# Editing a minibinder against an Imperialibacter protein

The target is a putative enzyme from Imperialibacter, possibly just one domain of it.

Target sequence: MSDIAVRKIASNEDLEHAFYIRRRVFMEEQKVSEADEYDGLDESSTHFLAFYGSQPAGTARWRYVENNVKLERFAVLVSFRGKGVGKELLKKVMGDVLATVPLGTRVFLHAQVDVVPLYQSHGFVTVGEEFEECNILHIEMEYDTIADFEKISLEIETS

Starting binder: QPAGETPAERIRREALEYAREFVRRLREQGITDPAERARLLEEAEAEVRRMLILAIELSDEDDYQ

This is the structural model for those sequences.
């Protein structure tokens, strides 16, 4: 049924595919500058590569921001859009985050406004007001967290 | 189409309710031993994690067919 596979990147070959996709989408299509795209945070990030059939089609990363987790750099090549690649990327990324970080960790992202429904269907809620980034409207979204559980975890850490 | 929750939304809400109830029960039981508190937290964390991962899997089901 699904021609989509997503894996956590563990090889230089896969990482090169992810950077190619980001170059095509962010730099060539969205006109993001090289300095903004290559922010020095890739080495400390966890990366994912999505395939449509045998073809690299999409990528994403997550990283720590202090005690929080940020999801970012979601990109799908134009020829593979509308086929569920972004959804499968998000599911795999969130599965990894939930398996890796303590519960109660704030997980957030900056969504382009037209992609908000995808994130909402996967447990994210909007936070605050829209803002412009690279001349595109965005809004911060966060995964609906277990606030009371976070409080207990903090109490244990301080005892 | 009901105006109610999707299955994924329900499971996420139930996970939050489970966590809140766990906190309340832990406080009511008066458990002071740090090792026992840590063990109980680990068990609750595992259950909440399981529920949230299930909700991720059910998110495709929300798009109806």
């Amino acid at each position: 049924m699904s021609d989509i596979a997503v894996r956590k990147i563990a090889s230089n070959e896969d990482l090169e595919h992810a950077f190619y996709i980001r170059r095509r989408v962010f730099m060539e299509e969205q006109k993001v500058s090289e300095a903004d795209e290559y922010d020095g945070l890739d080495e400390s990030s966890t990366h994912f590569l999505a395939f449509y059939g045998s073809q690299p089609a999409g990528t994403a990363r997550w990283r720590y921001v202090e005690n929080n987790v940020k999801l970012e750099r979601f990109a799908v090549l134009v020829s593979f859009r509308g086929k569920g690649v972004g959804k499968e990327l998000l599911k795999k990324v969130m599965g990894d985050v939930l398996a890796t970080v303590p519960l109660g960790t704030r997980v957030f992202l900056h969504a382009q406004v037209d992609v908000v429904p995808l994130y909402q269907s996967h447990g994210f809620v909007t936070v605050g007001e829209e803002f412009e980034e690279c001349n595109i409207l965005h809004i911060e979204m966060e995964y609906d967290t277990i606030a009371d559980f976070e409080k207990i975890s903090l109490e244990i850490e301080t005892s | 189409q009901p105006a109610g929750e999707t299955p994924a939304e329900r499971i996420r809400r139930e996970a939050l309710e489970y966590a809140r109830e766990f906190v309340r029960r832990l406080r009511e039981q008066g458990i002071t031993d740090p090792a026992e508190r840590a063990r109980l937290l680990e068990e609750a964390e595992a259950e909440v994690r399981r529920m949230l991962i299930l909700a991720i899997e059910l998110s495709d089901e929300d798009d109806y067919q």

All structures and binding effects here are computed, and it would take experiments to confirm them.

1. The first variant is L16I/R49N. L16, in the binder's first helix, rests on the target's I146; R49, in the second, hydrogen-bonds to the backbone of target L98 and V101 and touches L103. Predicted binding is about the same, so the starting design remains the incumbent. The pose shifts, I16 meets target T145 and F149, and the shorter N49 keeps the L98 bond but lacks the one to V101. New contacts elsewhere, including a salt bridge from E57 to target K91, may offset the loss.

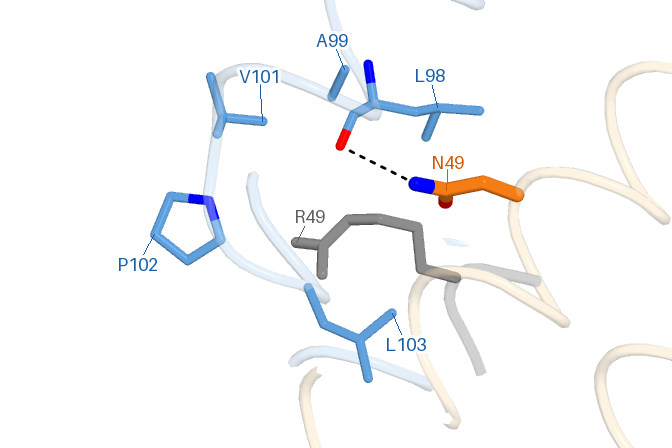
R49N near target L98, V101 and L103, with the old side chain gray, the new one orange and target residues blue. Throughout, dashed lines are the polar contacts of just the one model drawn; the description keeps to bonds found in a majority of the models.

2. L41V/I56M changes two second-helix residues: L41 touches the target's I156, and I56 lies against its K91, M94 and L98. Predicted binding is stronger, and this becomes the incumbent. V41 keeps its partner, while M56 trades L98 for target H122 and Y143. Methionine's longer, flexible chain plausibly reaches those rings better, though the edits are not tested apart.

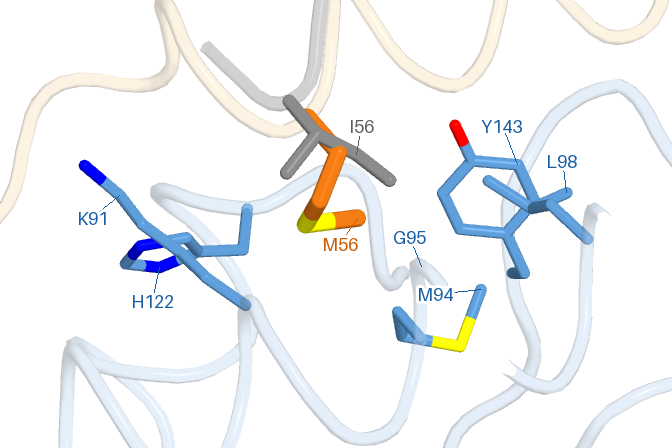
I56M among target K91, M94, L98, H122 and Y143.

3. In the first helix, A19 touches the target's I152 and F22 its I156. With A19V/F22N, the calculation has no real preference, and the incumbent stays. V19 adds target D148 and F149, while N22 has no lasting contact. Extra packing at one position may compensate for the missing ring at the other.

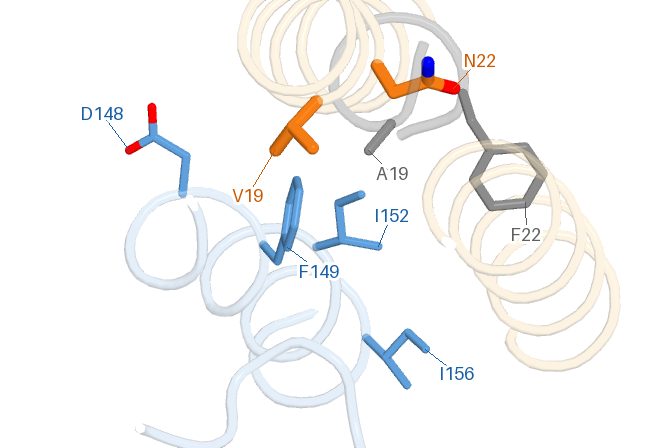
A19V and F22N beside target D148, F149, I152 and I156.

4. F22D/I53K replaces that same phenylalanine along with I53, which sits against the target's L98 and A99. The calculation disfavors it. D22 finds no stable partner, and K53 only grazes L98. Both edits put a charge where a nonpolar group met a nonpolar surface, a likely cost.

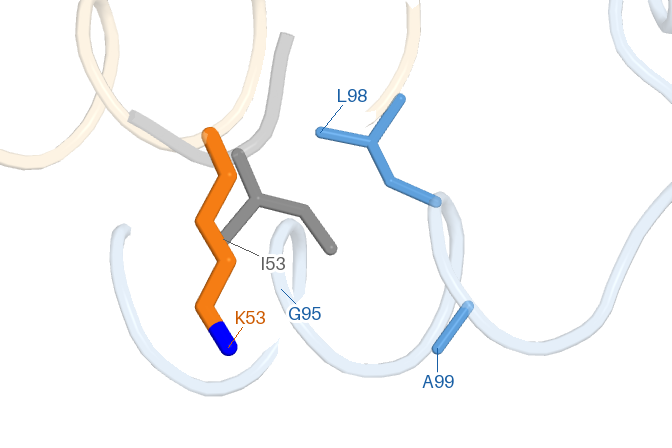
I53K next to target G95, L98 and A99.

5. Next comes R12Y/R20M, in the first helix. R12 brushes the target's H122, G123 and Y143, and R20 leans on its I152. Predicted binding weakens. Y12 contacts target T145 instead, and M20 scarcely reaches I152. Removing two positive charges near an acidic stretch of the target may hurt, but the contacts give no clear explanation.

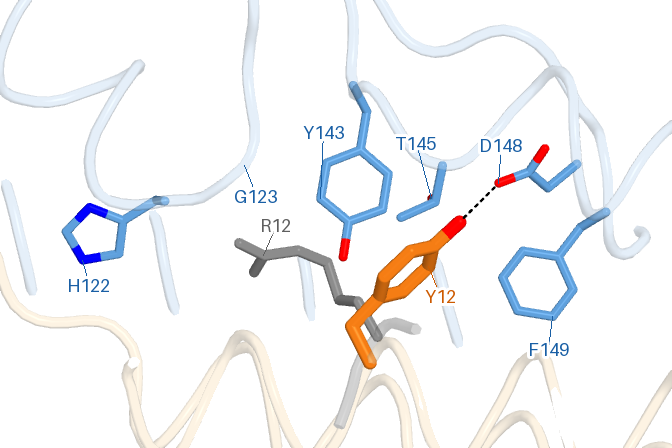
R12Y with target H122, G123, Y143 and T145.

6. L16H/R49K revisits the first pair of positions. In the incumbent, L16 touches the target's D148 and I152, and R49 bonds to the backbone of its L98 and V101. This variant is favored by the calculation and takes over as incumbent. H16 hydrogen-bonds to target D144 and rests on I146; K49 keeps the V101 bond and lies along L103. The binder's E45 also gains a bond to the L103 backbone, and its V41 meets F149. Both new side chains combine hydrogen bonding with packing, which probably suits these target loops, although neither can be credited alone.

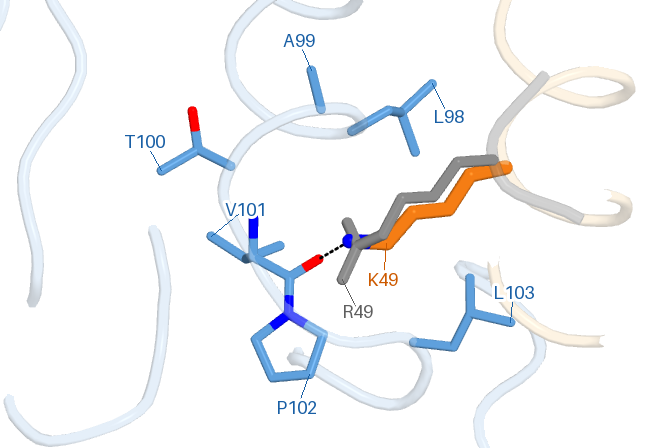
R49K beside the target segment from L98 to L103.

7. A15W/I53W puts a tryptophan in each helix, where A15 just reaches the target's I146 and I53 contacts its L98. Predicted binding is much weaker. No reliable pose emerges, so the new contacts are unknown. One or both rings may be too large for the space between the proteins.

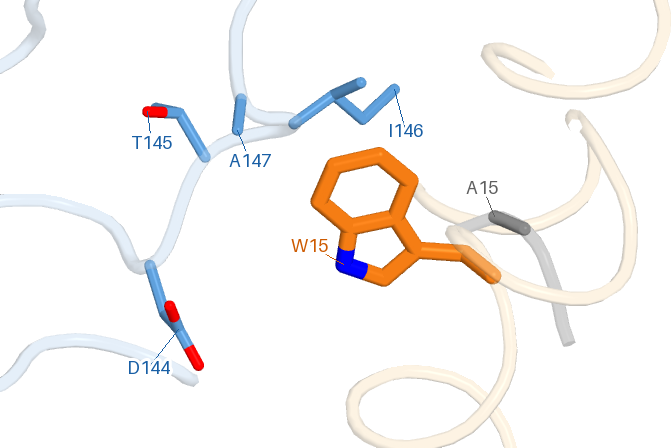
A15W near target D144, T145, I146 and A147.

8. R27, in the first helix, forms a salt bridge with the target's E155, while K49 holds the V101 backbone. Editing both, as R27Q/K49A, gives weaker predicted binding. Q27 hydrogen-bonds to target S153, and the binder's R20 takes over the bridge to E155. A49 cannot bond through its side chain, and E45 loses its bond to target L103 too. With the bridge replaced, the loosened hold on that loop seems the likelier cause.

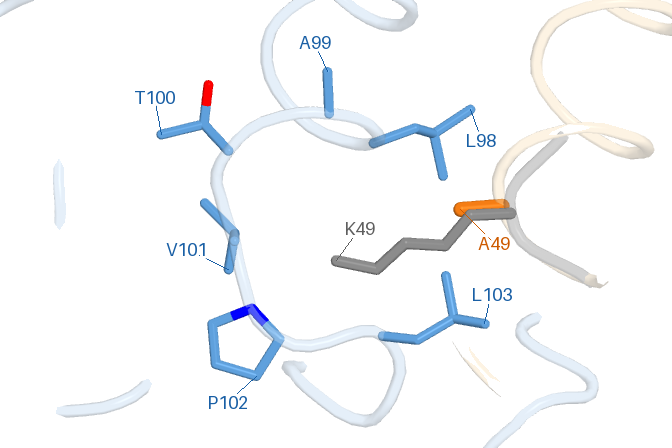
K49A facing target L98, V101 and L103.

9. K49W/Y64I pairs another edit of that lysine with one in the binder's tail, where Y64 rests on the target's L118. The calculation strongly disfavors it. W49 bonds to the backbone of target L98 and spreads across L103, G104 and T145, but the pose shifts. The binder's E45 loses its bond to L103, V48 and L52 lose packing, and I64 has no stable partner. The bulky ring may gain its contacts by displacing its neighbors.

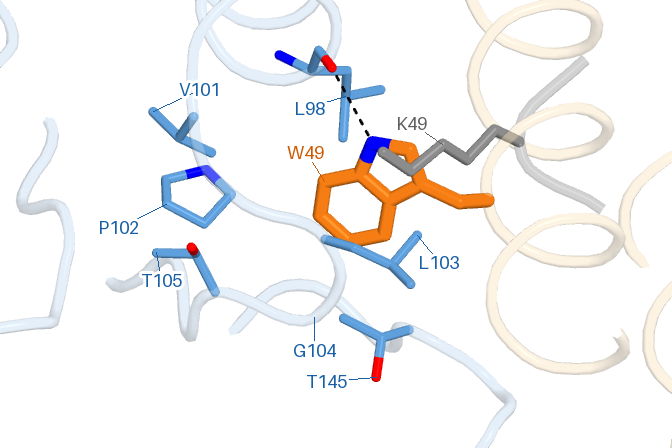
K49W among target L98, V101, L103, G104 and T145.

10. In A19L/D63E, the outgoing alanine touches the target's F149, and the tail aspartate skims its K87. Predicted binding is weaker than the incumbent's. L19 still meets F149, E63 makes no lasting contact, and the binder's V48 and M56 lose target I146 and Y143, respectively. Valine was tolerated at position 19 in an earlier background, so leucine may be just large enough to push the second helix away.

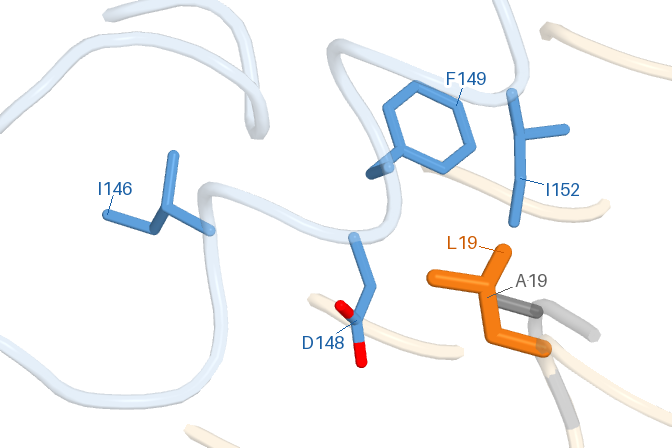
A19L beside target I146, D148, F149 and I152.

11. V23W/K49E alters V23, which nestles against the target's I152 and I156, and K49, the partner of its V101 backbone. Predicted binding falls sharply, and the calculation cannot place the binder with confidence. Tryptophan may crowd the isoleucines, and glutamate cannot normally donate a hydrogen bond to a backbone carbonyl. Either could be responsible.

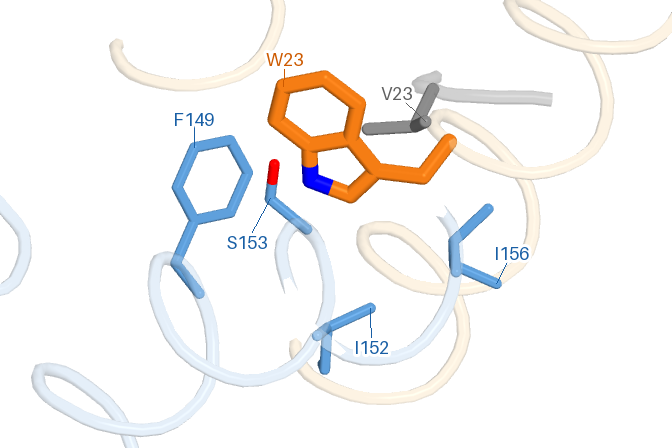
V23W with target F149, I152, S153 and I156.

12. E45 bonds to the backbone of the target's L103 and touches both L103 and F149, while Y64 lies on its L118. The variant E45F/Y64F is heavily disfavored by the calculation. F45 keeps the packing and adds target S153, but loses the hydrogen bond; F64 hardly reaches L118. The binder's V41 also loses F149. The missing backbone bond is a plausible cause, though both variants that replace Y64 fare badly, so the tyrosine may matter too.

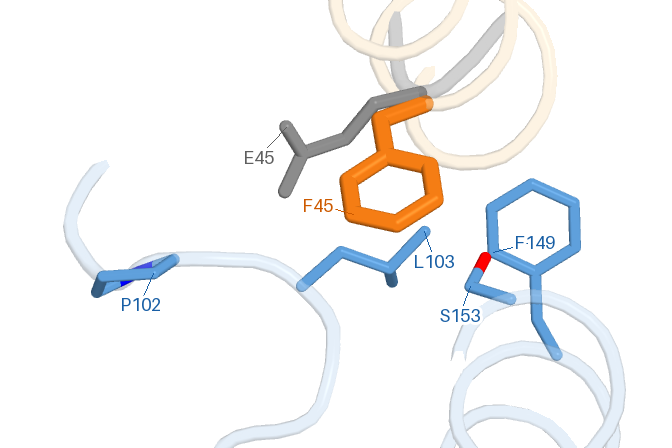
E45F near target P102, L103, F149 and S153.

13. M56F/E57K edits the end of the second helix. M56 sits among the target's K91, M94, H122 and Y143, and E57 has a backbone hydrogen bond with K91. Predicted binding comes out weaker. F56 retains all of methionine's partners and adds L98, while K57 only brushes K91. Placing lysine beside lysine may be the problem, or the rigid ring may fit less comfortably despite touching more.

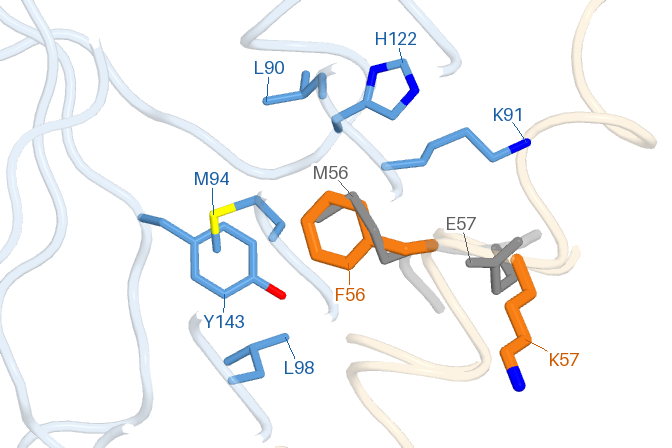
M56F and E57K with target K91, M94, L98, H122 and Y143.

14. R27Q/D63P removes the arginine that pairs with the target's E155 and the aspartate that skims its K87. Predicted binding is essentially unchanged, and the incumbent stands. Neither new residue holds a steady contact. Both old contacts therefore look dispensable, which points further to K49A as the costly edit in variant 8.

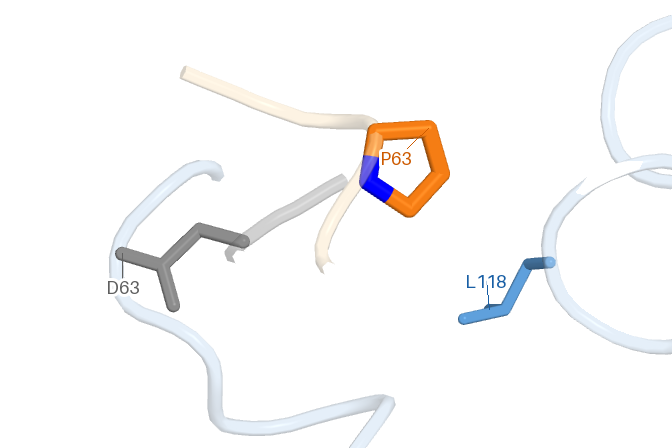
D63P and target L118, with the old binder laid onto the new pose.

15. M56E/D63Q changes the methionine lodged among the target's K91, M94, H122 and Y143, plus the same tail aspartate. The result is far weaker predicted binding, with no dependable pose. Since position 63 tolerates even proline, the likelier cause is the charge introduced into the largely nonpolar pocket around position 56.

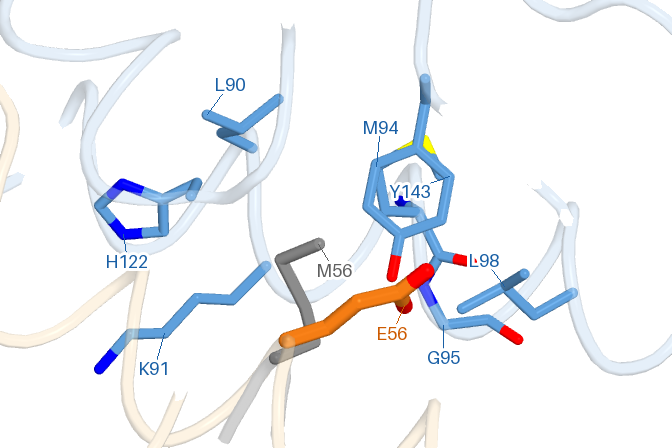
M56E near target K91, M94, H122 and Y143, with the variant laid onto the earlier design's pose.

16. S59A/E61T lies in the tail, where S59 touches the target's H122 and E61 has a backbone hydrogen bond with its K87. The calculation favors this variant, making it the incumbent. A59 keeps H122 and gains a backbone hydrogen bond with target K91, while T61 has no lasting contact. The tail may settle better against the target, but the contacts do not show which edit helps.

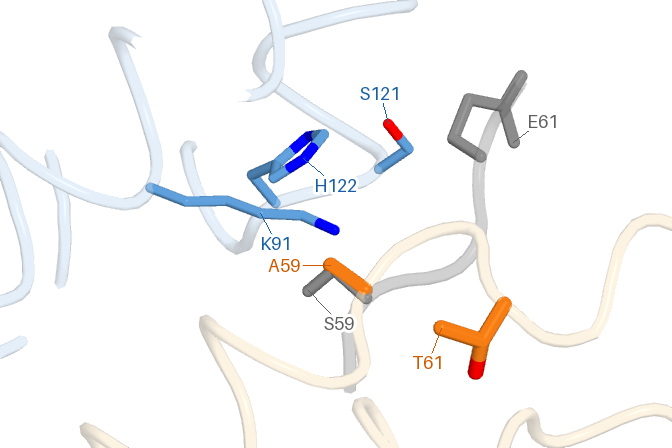
S59A and E61T near target K91, S121 and H122.

The best design is this last incumbent, carrying L16H/L41V/R49K/I56M/S59A/E61T. Its predicted binding is much stronger than the starting binder's, and its interface is modelled with confidence.

Final binder: QPAGETPAERIRREAHEYAREFVRRLREQGITDPAERARLVEEAEAEVKRMLILAMELADTDDYQ

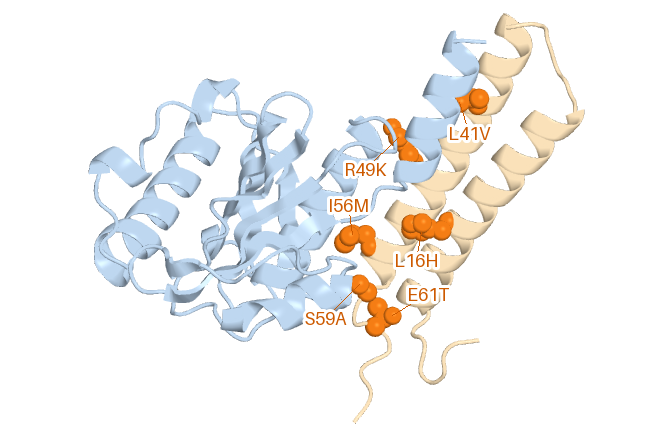
The final complex, with the target pale blue, the binder pale orange and the side chains that differ from the start as orange spheres.

The predictions favor a binder that covers the target's nonpolar surfaces with modestly sized side chains. Binder A19, V23, V41, V48 and L52, joined by F22, cover target I146, F149, I152, I156 and L98. Position 53 appears to suit an aliphatic residue against target L98 and A99, and position 56 a flexible, nonpolar methionine among target K91, M94, H122 and Y143.

They also favor hydrogen bonds to the target's loops: binder K49 to the V101 backbone, E45 to the L103 backbone and H16 to D144. In the tail, the preferred design has A59 against target H122 and retains Y64, while position 63 and the first helix's R27 look less demanding.

The calculation argues against tryptophan at binder positions 15, 23, 49 and 53, acids at 49 and 56, lysine at 53 and 57, and giving up the hydrogen bonds at 45 and 49. Every edit was tested in a pair, so these single-position preferences remain inferences.